# Reshaping a minibinder against an Aureispira protein

The target was the viral A-type inclusion protein from Aureispira, possibly a single domain of it.

Target sequence: MKYLFLCLAFIGLLTVACEEKAAEEDKTQVEDTADFKLSSQAEDLYQIVGEKHDTAMLLMKNIEQAKSALRLKMEGLETGAEKDAILDLLMALKKADDGMMNWMREFKSTELNDEEYKAMSEQEIMAYLKKEEQKIEQVHIDMLTSIENGKKFLEK

Starting binder: LSSLERDMVIYLLYKILDILNLAKIKGEKELSEEAKAEVVEILREIAEEVGIKSKEETEEVIEIFKEVVEDHPSEEYKKYVEEEIKKVL

Folding the sequences together gives this model.
Amino acid sequence: MKYLFLCLAFIGLLTVACEEKAAEEDKTQVEDTADFKLSSQAEDLYQIVGEKHDTAMLLMKNIEQAKSALRLKMEGLETGAEKDAILDLLMALKKADDGMMNWMREFKSTELNDEEYKAMSEQEIMAYLKKEEQKIEQVHIDMLTSIENGKKFLEK
Amino acid sequence: LSSLERDMVIYLLYKILDILNLAKIKGEKELSEEAKAEVVEILREIAEEVGIKSKEETEEVIEIFKEVVEDHPSEEYKKYVEEEIKKVL
């Protein structure tokens, strides 16, 4: 109990000394009386992860446009090397597409997964968020690469 | 909807836009039964994965859909999907 308050005091500079919400105190005798808040360091990393996600989300329209153009070009083709190349490009676009959706399904947000964050140490939270930052950056790279390769093909 | 939930809805509705774009390329006046089934499966995914729980959230999904498909030329396709959102969600 005292160590939970020390973690909040270690965050130290929470401008909102978020008082325990009165409704939550009716629920429990446990001395964990504060709403969960990330440390300042963890919050900064959480925001970076969110910003990287939001930036990659801007590419959804480009993915859709590339798929549509490639499908249209493929419908005019007989079976052969050019059609196979288009199928490979569509596969890469699909993989990037699925990568973003899977990341969103698996990502633990503080709003929806607060119990999982409460069960983690600060070190575990930082490690989790660093891993998720790398994963969303890879999703972003896969989206960019699939879009660029599709555009290069269509420009031929 | 939370920020992440909203983004999941947007992403799944772009998959529906892809279905509508393909139907347009094929010159179909109405969505095929296969395309309709795909739309419904995506809407079920929105309901289950995102957890739409209120009429207010259903209305938010409809507003997001309208933004996603704003530039699509087929008002008939858009109207079909909007009605399916109301039924499924």
């Amino acid at each position: 109990m005292k160590y939970l308050f020390l973690c909040l005091a270690f965050i130290g500079l929470l401008t909102v000394a978020c008082e325990e919400k009165a409704a939550e105190e009716d629920k429990t005798q446990v001395e964990d009386t504060a709403d969960f808040k990330l440390s300042s360091q963890a919050e900064d990393l959480y925001q970076i992860v969110g910003e990287k996600h939001d930036t990659a989300m801007l590419l959804m329209k480009n993915i859709e446009q590339a798929k549509s153009a490639l499908r249209l070009k493929m419908e005019g083709l007989e079976t052969g090397a050019e059609k196979d190349a288009i199928l490979d490009l569509l596969m890469a676009l699909k993989k990037a597409d699925d990568g973003m959706m899977n990341w969103m399904r698996e990502f633990k947000s503080t709003e929806l997964n607060d119990e999982e964050y409460k069960a983690m140490s600060e070190q575990e939270i930082m490690a989790y968020l660093k891993k998720e930052e790398q994963k969303i950056e890879q999703v972003h790279i896969d989206m960019l690469t699939s879009i660029e390769n599709g555009k290069k093909f269509l420009e031929k | 909807l939370s920020s992440l939930e909203r983004d999941m809805v947007i992403y799944l509705l772009y998959k529906i836009l892809d279905i509508l774009n393909l139907a347009k390329i094929k010159g179909e006046k109405e969505l095929s039964e296969e395309a309709k089934a795909e739309v419904v499966e995506i809407l079920r995914e929105i309901a289950e994965e995102v957890g739409i729980k209120s009429k207010e959230e259903t209305e938010e999904v409809i507003e997001i859909f309208k933004e996603v498909v704003e530039d699509h030329p087929s008002e008939e396709y858009k109207k079909y999907v909007e009605e399916e959102i109301k039924k499924v969600l």

All structures and outcomes described here came from computer predictions, not laboratory measurements.

## Step 1: p.Tyr11Trp

The substitution p.Tyr11Trp, in the binder's first helix, scored above the starting design and became the parent. Tyrosine had lain among the target's Met57, Met60, Met100, Met101 and Met104 while hydrogen bonding to Asp97. Tryptophan kept a bond to Asp97, though not the one to its backbone, and traded Met101 for Met143. Flexible methionines mould well around aromatic rings, so the larger ring may have fitted better in this pose.

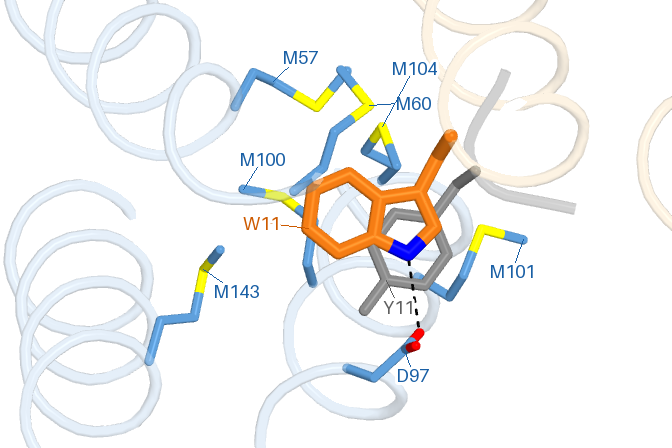
Binder p.Tyr11Trp beside target Asp97 and the surrounding methionines, with the old side chain gray, the new one orange and target residues blue. Each close-up shows one of several predicted models, with close polar atoms joined by dashes; the text counts only contacts that most of the models share.

## Step 2: p.Leu12Asn, p.Glu38Pro and p.Glu49Leu

Together, p.Leu12Asn, p.Glu38Pro and p.Glu49Leu came out behind the parent in the prediction and were dropped. Polar Asn12 only grazed the target's Met101, where leucine had nestled. In the second helix, Leu49 touched target Met101 and Arg105 but gave up a salt bridge to that arginine. Pro38 stayed clear of the target, though proline can disrupt a helix. Any of the three could have contributed.

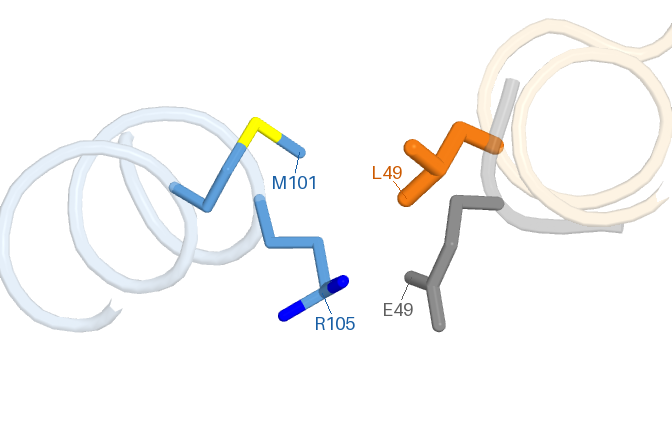
Binder p.Glu49Leu with target Met101 and Arg105.

## Step 3: p.Leu1Ser, p.Ser2Phe and p.Asp18Glu

The combination of p.Leu1Ser, p.Ser2Phe and p.Asp18Glu was predicted to boost binding greatly, and all three were carried forward in the new parent.

The binder settled into a different pose. In its opening loop, Ser1 merely brushed target Gln47, while Phe2 lay against Gly50, His53 and Phe107, away from serine's former neighbours Glu111 and Leu112. On the first helix, Asp18 had hydrogen bonded to target Ser68. Glutamate, one carbon longer, formed salt bridges with Lys67 and Arg71, despite the acidic Glu64 and Asp97 nearby. Both the aromatic contact and the charge pairing plausibly helped, but their shares could not be separated.

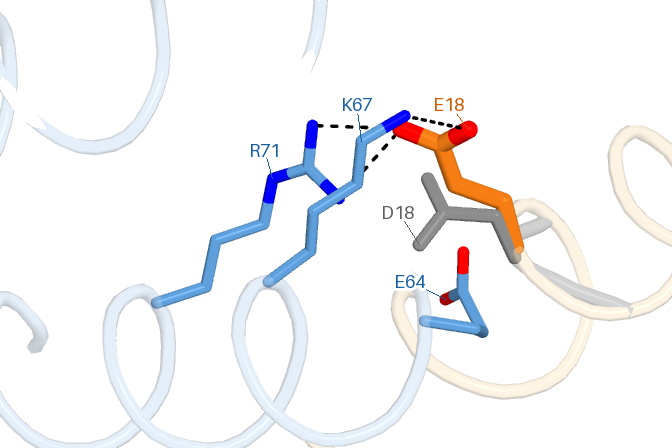
Binder p.Asp18Glu with target Glu64, Lys67 and Arg71, the old binder overlaid on the new pose.

## Step 4: p.Lys24Leu

With p.Lys24Leu, the design scored below the parent and was set aside. Neither side chain at this first-helix position made lasting contact with the target. Binder Glu18 and Asn21 lost touch with target Glu64 and Ser68, respectively, but the contacts offered no direct explanation.

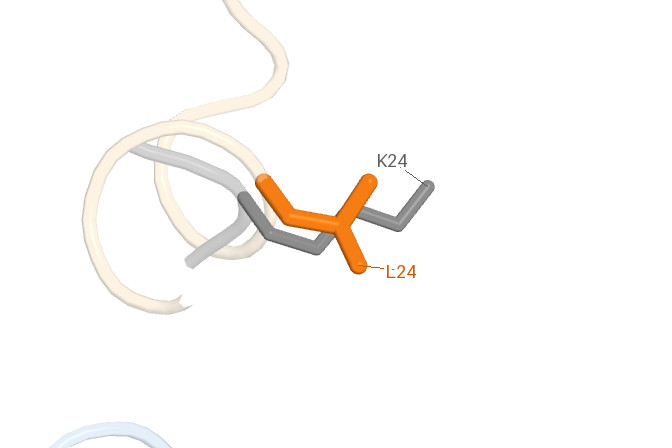
Binder p.Lys24Leu, with no target residue near enough to draw.

## Step 5: p.Asp7Gly

Introducing p.Asp7Gly left the prediction essentially unchanged, and the parent stayed. On the first helix, Asp7 had hydrogen bonded to target His53 and leaned on Met57, contacts that glycine largely forfeited. Aspartate had also sat near the target's negative Asp54, so relief from repulsion may have offset the loss.

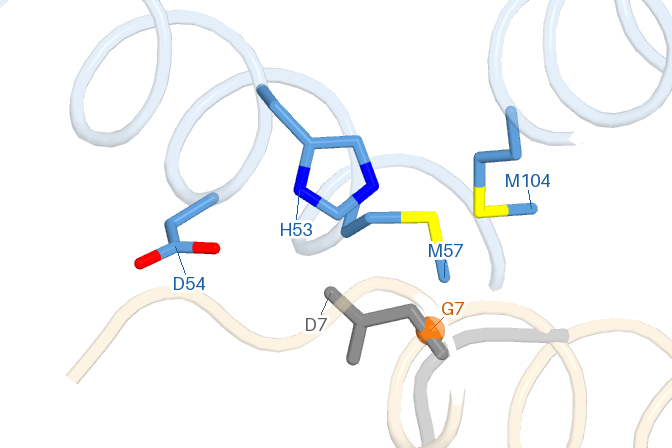
Binder p.Asp7Gly with target His53, Asp54, Met57 and Met104.

## Step 6: p.Leu12Phe, p.Lys24Leu and p.Lys36Arg

The trio p.Leu12Phe, p.Lys24Leu and p.Lys36Arg was predicted to diminish binding and was not kept. Phe12 met target Met101 just as leucine had, while positions 24 and 36 remained off the interface. The pose moved, and binder Glu45 lost its salt bridge to target Arg105. Since p.Lys24Leu had already scored lower alone, this result said little about phenylalanine.

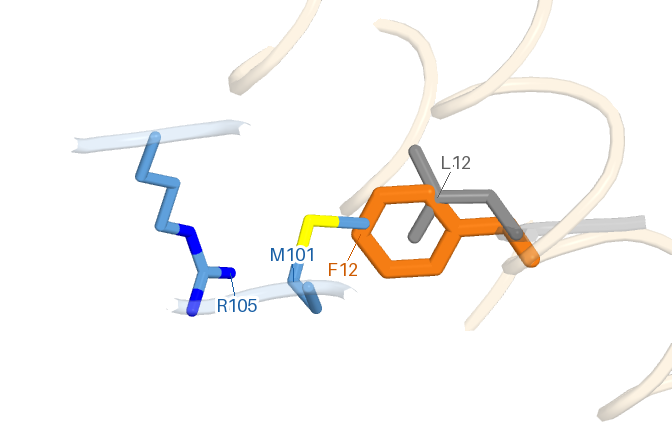
Binder p.Leu12Phe with target Met101 and Arg105.

## Step 7: p.Leu22Ile

The p.Leu22Ile variant scored level with the parent, which was retained. Both side chains rested against target Arg71 from the first helix, suggesting that this contact was indifferent to where the hydrocarbon branched.

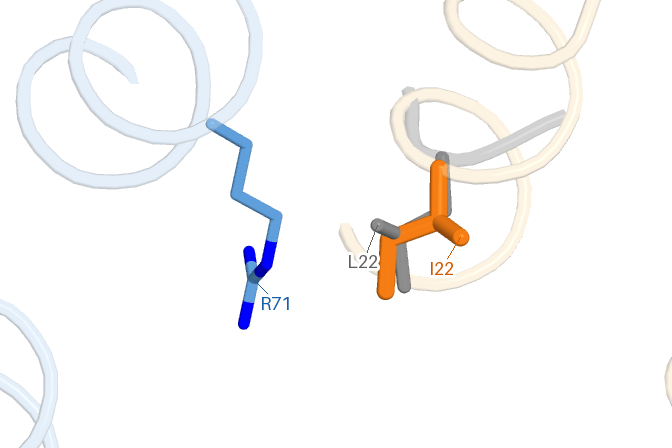
Binder p.Leu22Ile with target Arg71.

## Step 8: p.Glu45Lys

Reversing a second-helix charge with p.Glu45Lys made little difference to the prediction, so Glu45 stayed. Its salt bridge to target Arg105 disappeared, and lysine found no steady partner. The bridge may have been worth little, or new contacts from binder Ile52, Glu57 and Glu60 to target Phe5 may have compensated.

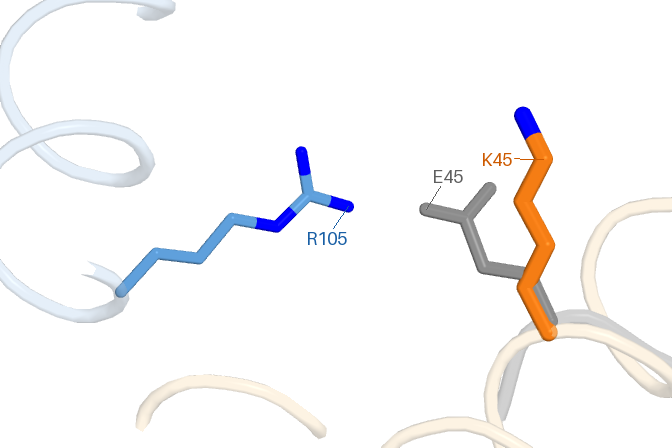
Binder p.Glu45Lys with target Arg105.

## Step 9: p.Glu49Gln

The design carrying p.Glu49Gln roughly tied with the parent and was not adopted. Neutral glutamine gave up the binder's other salt bridge to target Arg105, and binder Leu12 slipped off target Met101. Either bridge thus seemed dispensable alone, perhaps because the other glutamate remained.

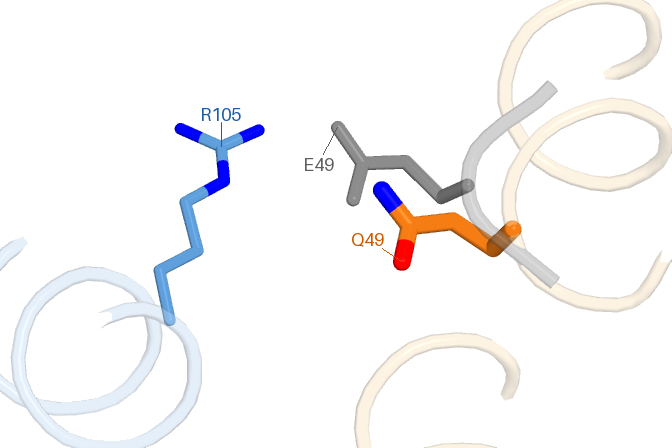
Binder p.Glu49Gln with target Arg105.

## Step 10: p.Trp11Tyr

Reverting with p.Trp11Tyr came out about even in the prediction, and tryptophan was retained. Both rings touched target Met60, Met101 and Met104 and hydrogen bonded to Asp97, including its backbone; tyrosine also reached Met100. Tryptophan's advantage in step 1 apparently depended on context, since in this parent either aromatic hydrogen bond donor served.

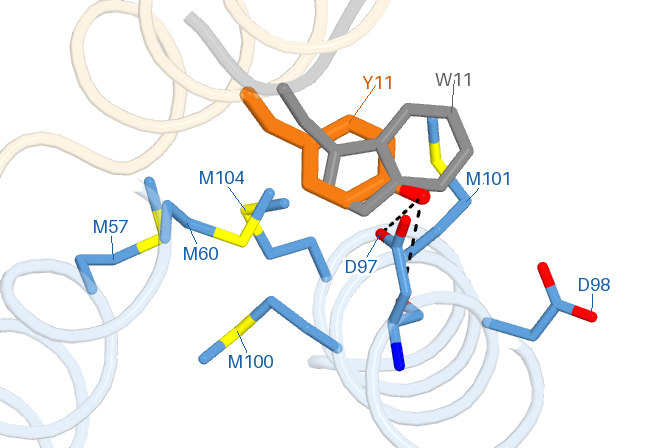
Binder p.Trp11Tyr with target Asp97, Asp98 and neighbouring methionines.

## Step 11: p.Leu12Arg, p.Lys15Glu and p.Glu18Asn

Combining p.Leu12Arg, p.Lys15Glu and p.Glu18Asn scored far below the parent, and the set was discarded. Binder Lys15 had formed a salt bridge with target Asp97. Glu15 paired with Lys67 instead, but faced the like charges of Glu64 and Asp97. Arg12 took over the Asp97 bridge while coming close to positive Arg105, and Asn18 exchanged two salt bridges for a hydrogen bond to Glu64. The pose shifted, suggesting that the rearranged first-helix charges matched the target poorly as a group.

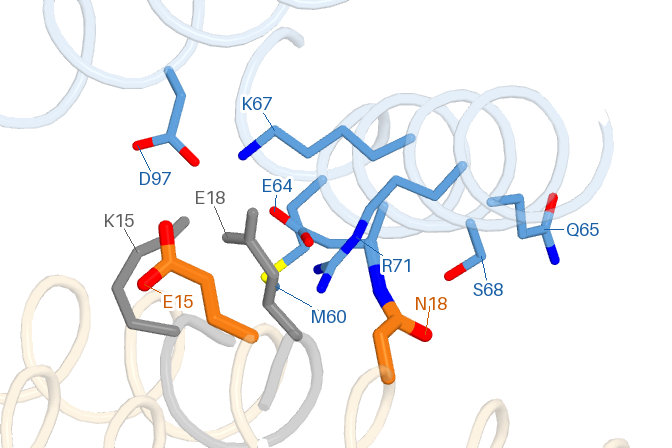
Binder p.Glu18Asn and p.Lys15Glu with target residues including Glu64, Lys67, Arg71 and Asp97.

## Step 12: p.Leu4Gln, p.Glu18Pro and p.Glu57Arg

Applied together, p.Leu4Gln, p.Glu18Pro and p.Glu57Arg were predicted to diminish binding sharply, so the parent stood. Near the start of the first helix, Leu4 had fitted against target His53, Met104 and Phe107; glutamine instead made backbone hydrogen bonds to the latter two. Pro18 lost both salt bridges and may have strained the helix. In the third helix, Arg57 abandoned glutamate's contact with target Met1. The binder moved, and no single cause could be isolated.

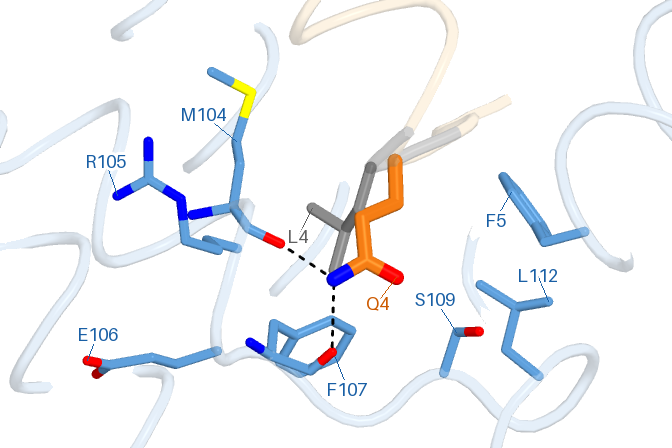
Binder p.Leu4Gln with target residues including Met104 and Phe107.

## Step 13: p.Phe2Asp, p.Glu18Arg and p.Glu56Ile

A variant with p.Phe2Asp, p.Glu18Arg and p.Glu56Ile came out well behind in the prediction and went no further. In an altered pose, Asp2 left phenylalanine's site for target Leu112, near the like-charged Glu111. Arg18 paired with target Glu64, but now brought positive charge towards Arg71 and lacked both former bridges. Ile56 lost only a faint touch with target Met1. The first two changes were the likelier causes, as both removed contacts gained in step 3.

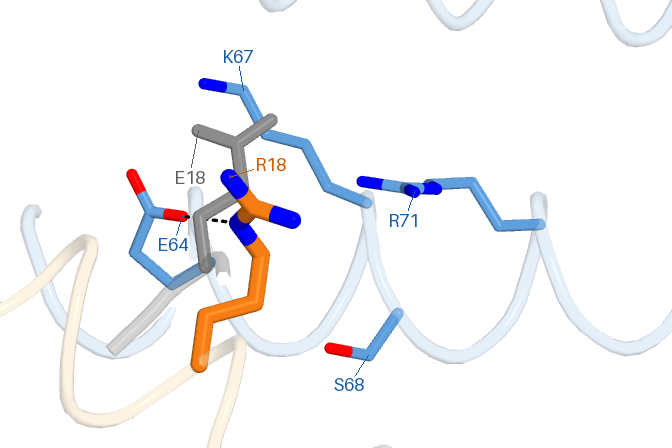
Binder p.Glu18Arg with target Glu64, Lys67, Ser68 and Arg71.

## Step 14: p.Lys15His

On its own, p.Lys15His scored far below the parent and was rejected. Histidine still hydrogen bonded to target Asp97 but, being shorter and mostly neutral, did not reproduce lysine's salt bridge. Binder Glu18 also lost its close fit against target Glu64 and Arg71. A positive charge here probably mattered both for pairing with Asp97 and for balancing the acids clustered around it.

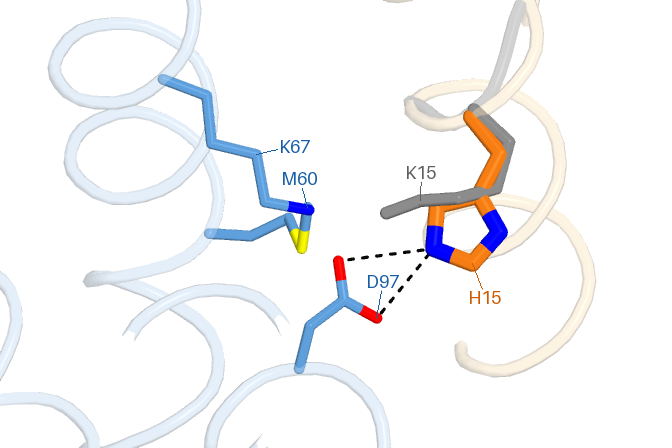
Binder p.Lys15His with target Met60, Lys67 and Asp97.

## Step 15: p.Phe2Arg, p.Trp11Asp and p.Ser54Tyr

Predicted binding diminished greatly with p.Phe2Arg, p.Trp11Asp and p.Ser54Tyr, and none was kept. As the pose changed, Arg2 left the target's Gly50, His53 and Phe107 for Tyr3. Asp11 still touched target Met60 and Met101, but set a negative charge beside Asp97 where tryptophan had donated hydrogen bonds. Loop position 54 stayed away from the target. Losing two aromatic contacts at once was a plausible cause.

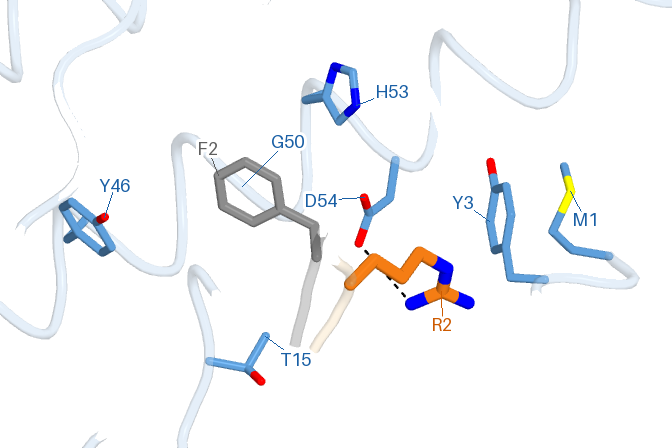
Binder p.Phe2Arg with target residues including Tyr3, Gly50 and His53.

## Step 16: p.Leu4Ala

Trimming one side chain with p.Leu4Ala put the design far behind in the prediction, so leucine stayed. Alanine reached target Met104 but not His53 or Phe107. The binder shifted, and its Glu18 lost the salt bridge to target Lys67. Leucine's nonpolar bulk seemed to position the whole helix, a reading also consistent with the glutamine variant in step 12.

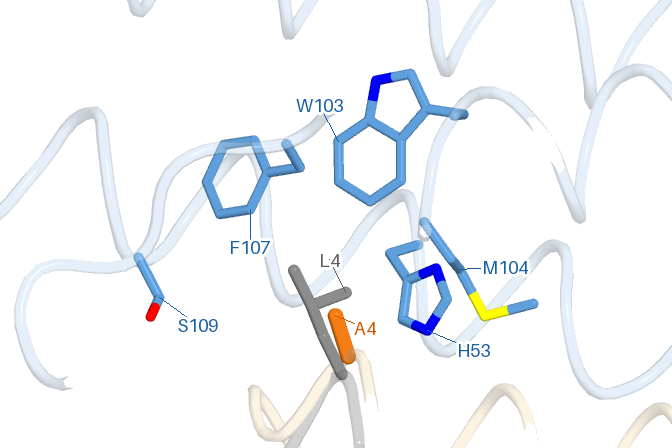
Binder p.Leu4Ala with target residues including His53, Met104 and Phe107.

## Step 17: p.Glu5Leu

The p.Glu5Leu design scored below the parent and was passed over. Leucine made fuller contact with target Leu112, which glutamate had only skimmed. However, the pose moved, separating binder Leu4 from target His53 and binder Met8 from target Arg105. The new hydrophobic contact may have drawn the first helix out of a better position.

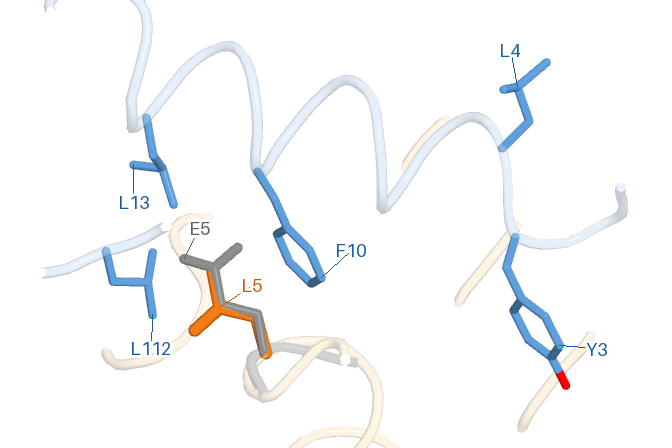
Binder p.Glu5Leu with target residues including Tyr3 and Leu112.

## The final design

The best design overall came from step 3 and carried p.Leu1Ser, p.Ser2Phe, p.Tyr11Trp and p.Asp18Glu. It scored far above the starting binder, with a confidently predicted interface.

Final sequence: SFSLERDMVIWLLYKILEILNLAKIKGEKELSEEAKAEVVEILREIAEEVGIKSKEETEEVIEIFKEVVEDHPSEEYKKYVEEEIKKVL

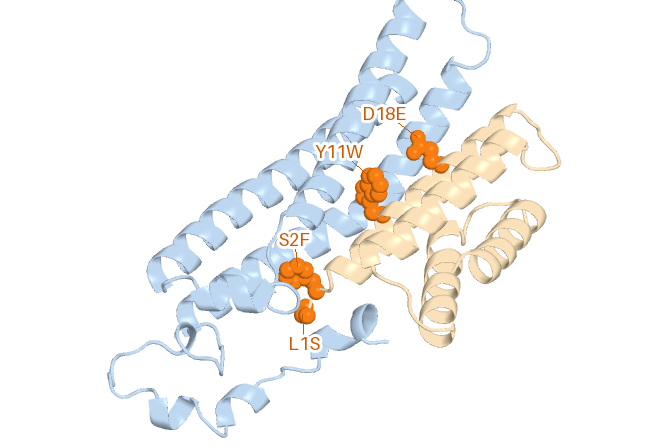
The final complex, with the target pale blue, the binder pale orange and side chains differing from the start shown as orange spheres.

## What this target wanted

The predictions favored a first helix combining hydrophobic fit with well-placed charges. The clearest evidence, from single substitutions, supported a bulky nonpolar binder Leu4 against target His53, Met104 and Phe107, and a positive Lys15 paired with target Asp97. Binder position 11 suited tryptophan or tyrosine, which could sit among the target's methionines and hydrogen bond to Asp97.

Aromatic Phe2 beside target Gly50, His53 and Phe107 was also favored, as was acidic Glu18 reaching target Lys67 and Arg71, although both were only ever changed alongside other residues. Binder positions 7, 22, 45 and 49 each tolerated the single substitution tried.

The predictions argued against shrinking Leu4, replacing Lys15 with histidine, or putting leucine at binder positions 5 or 24. Combinations that placed charges at positions 2 or 11, or removed the acid at 18, also fared badly.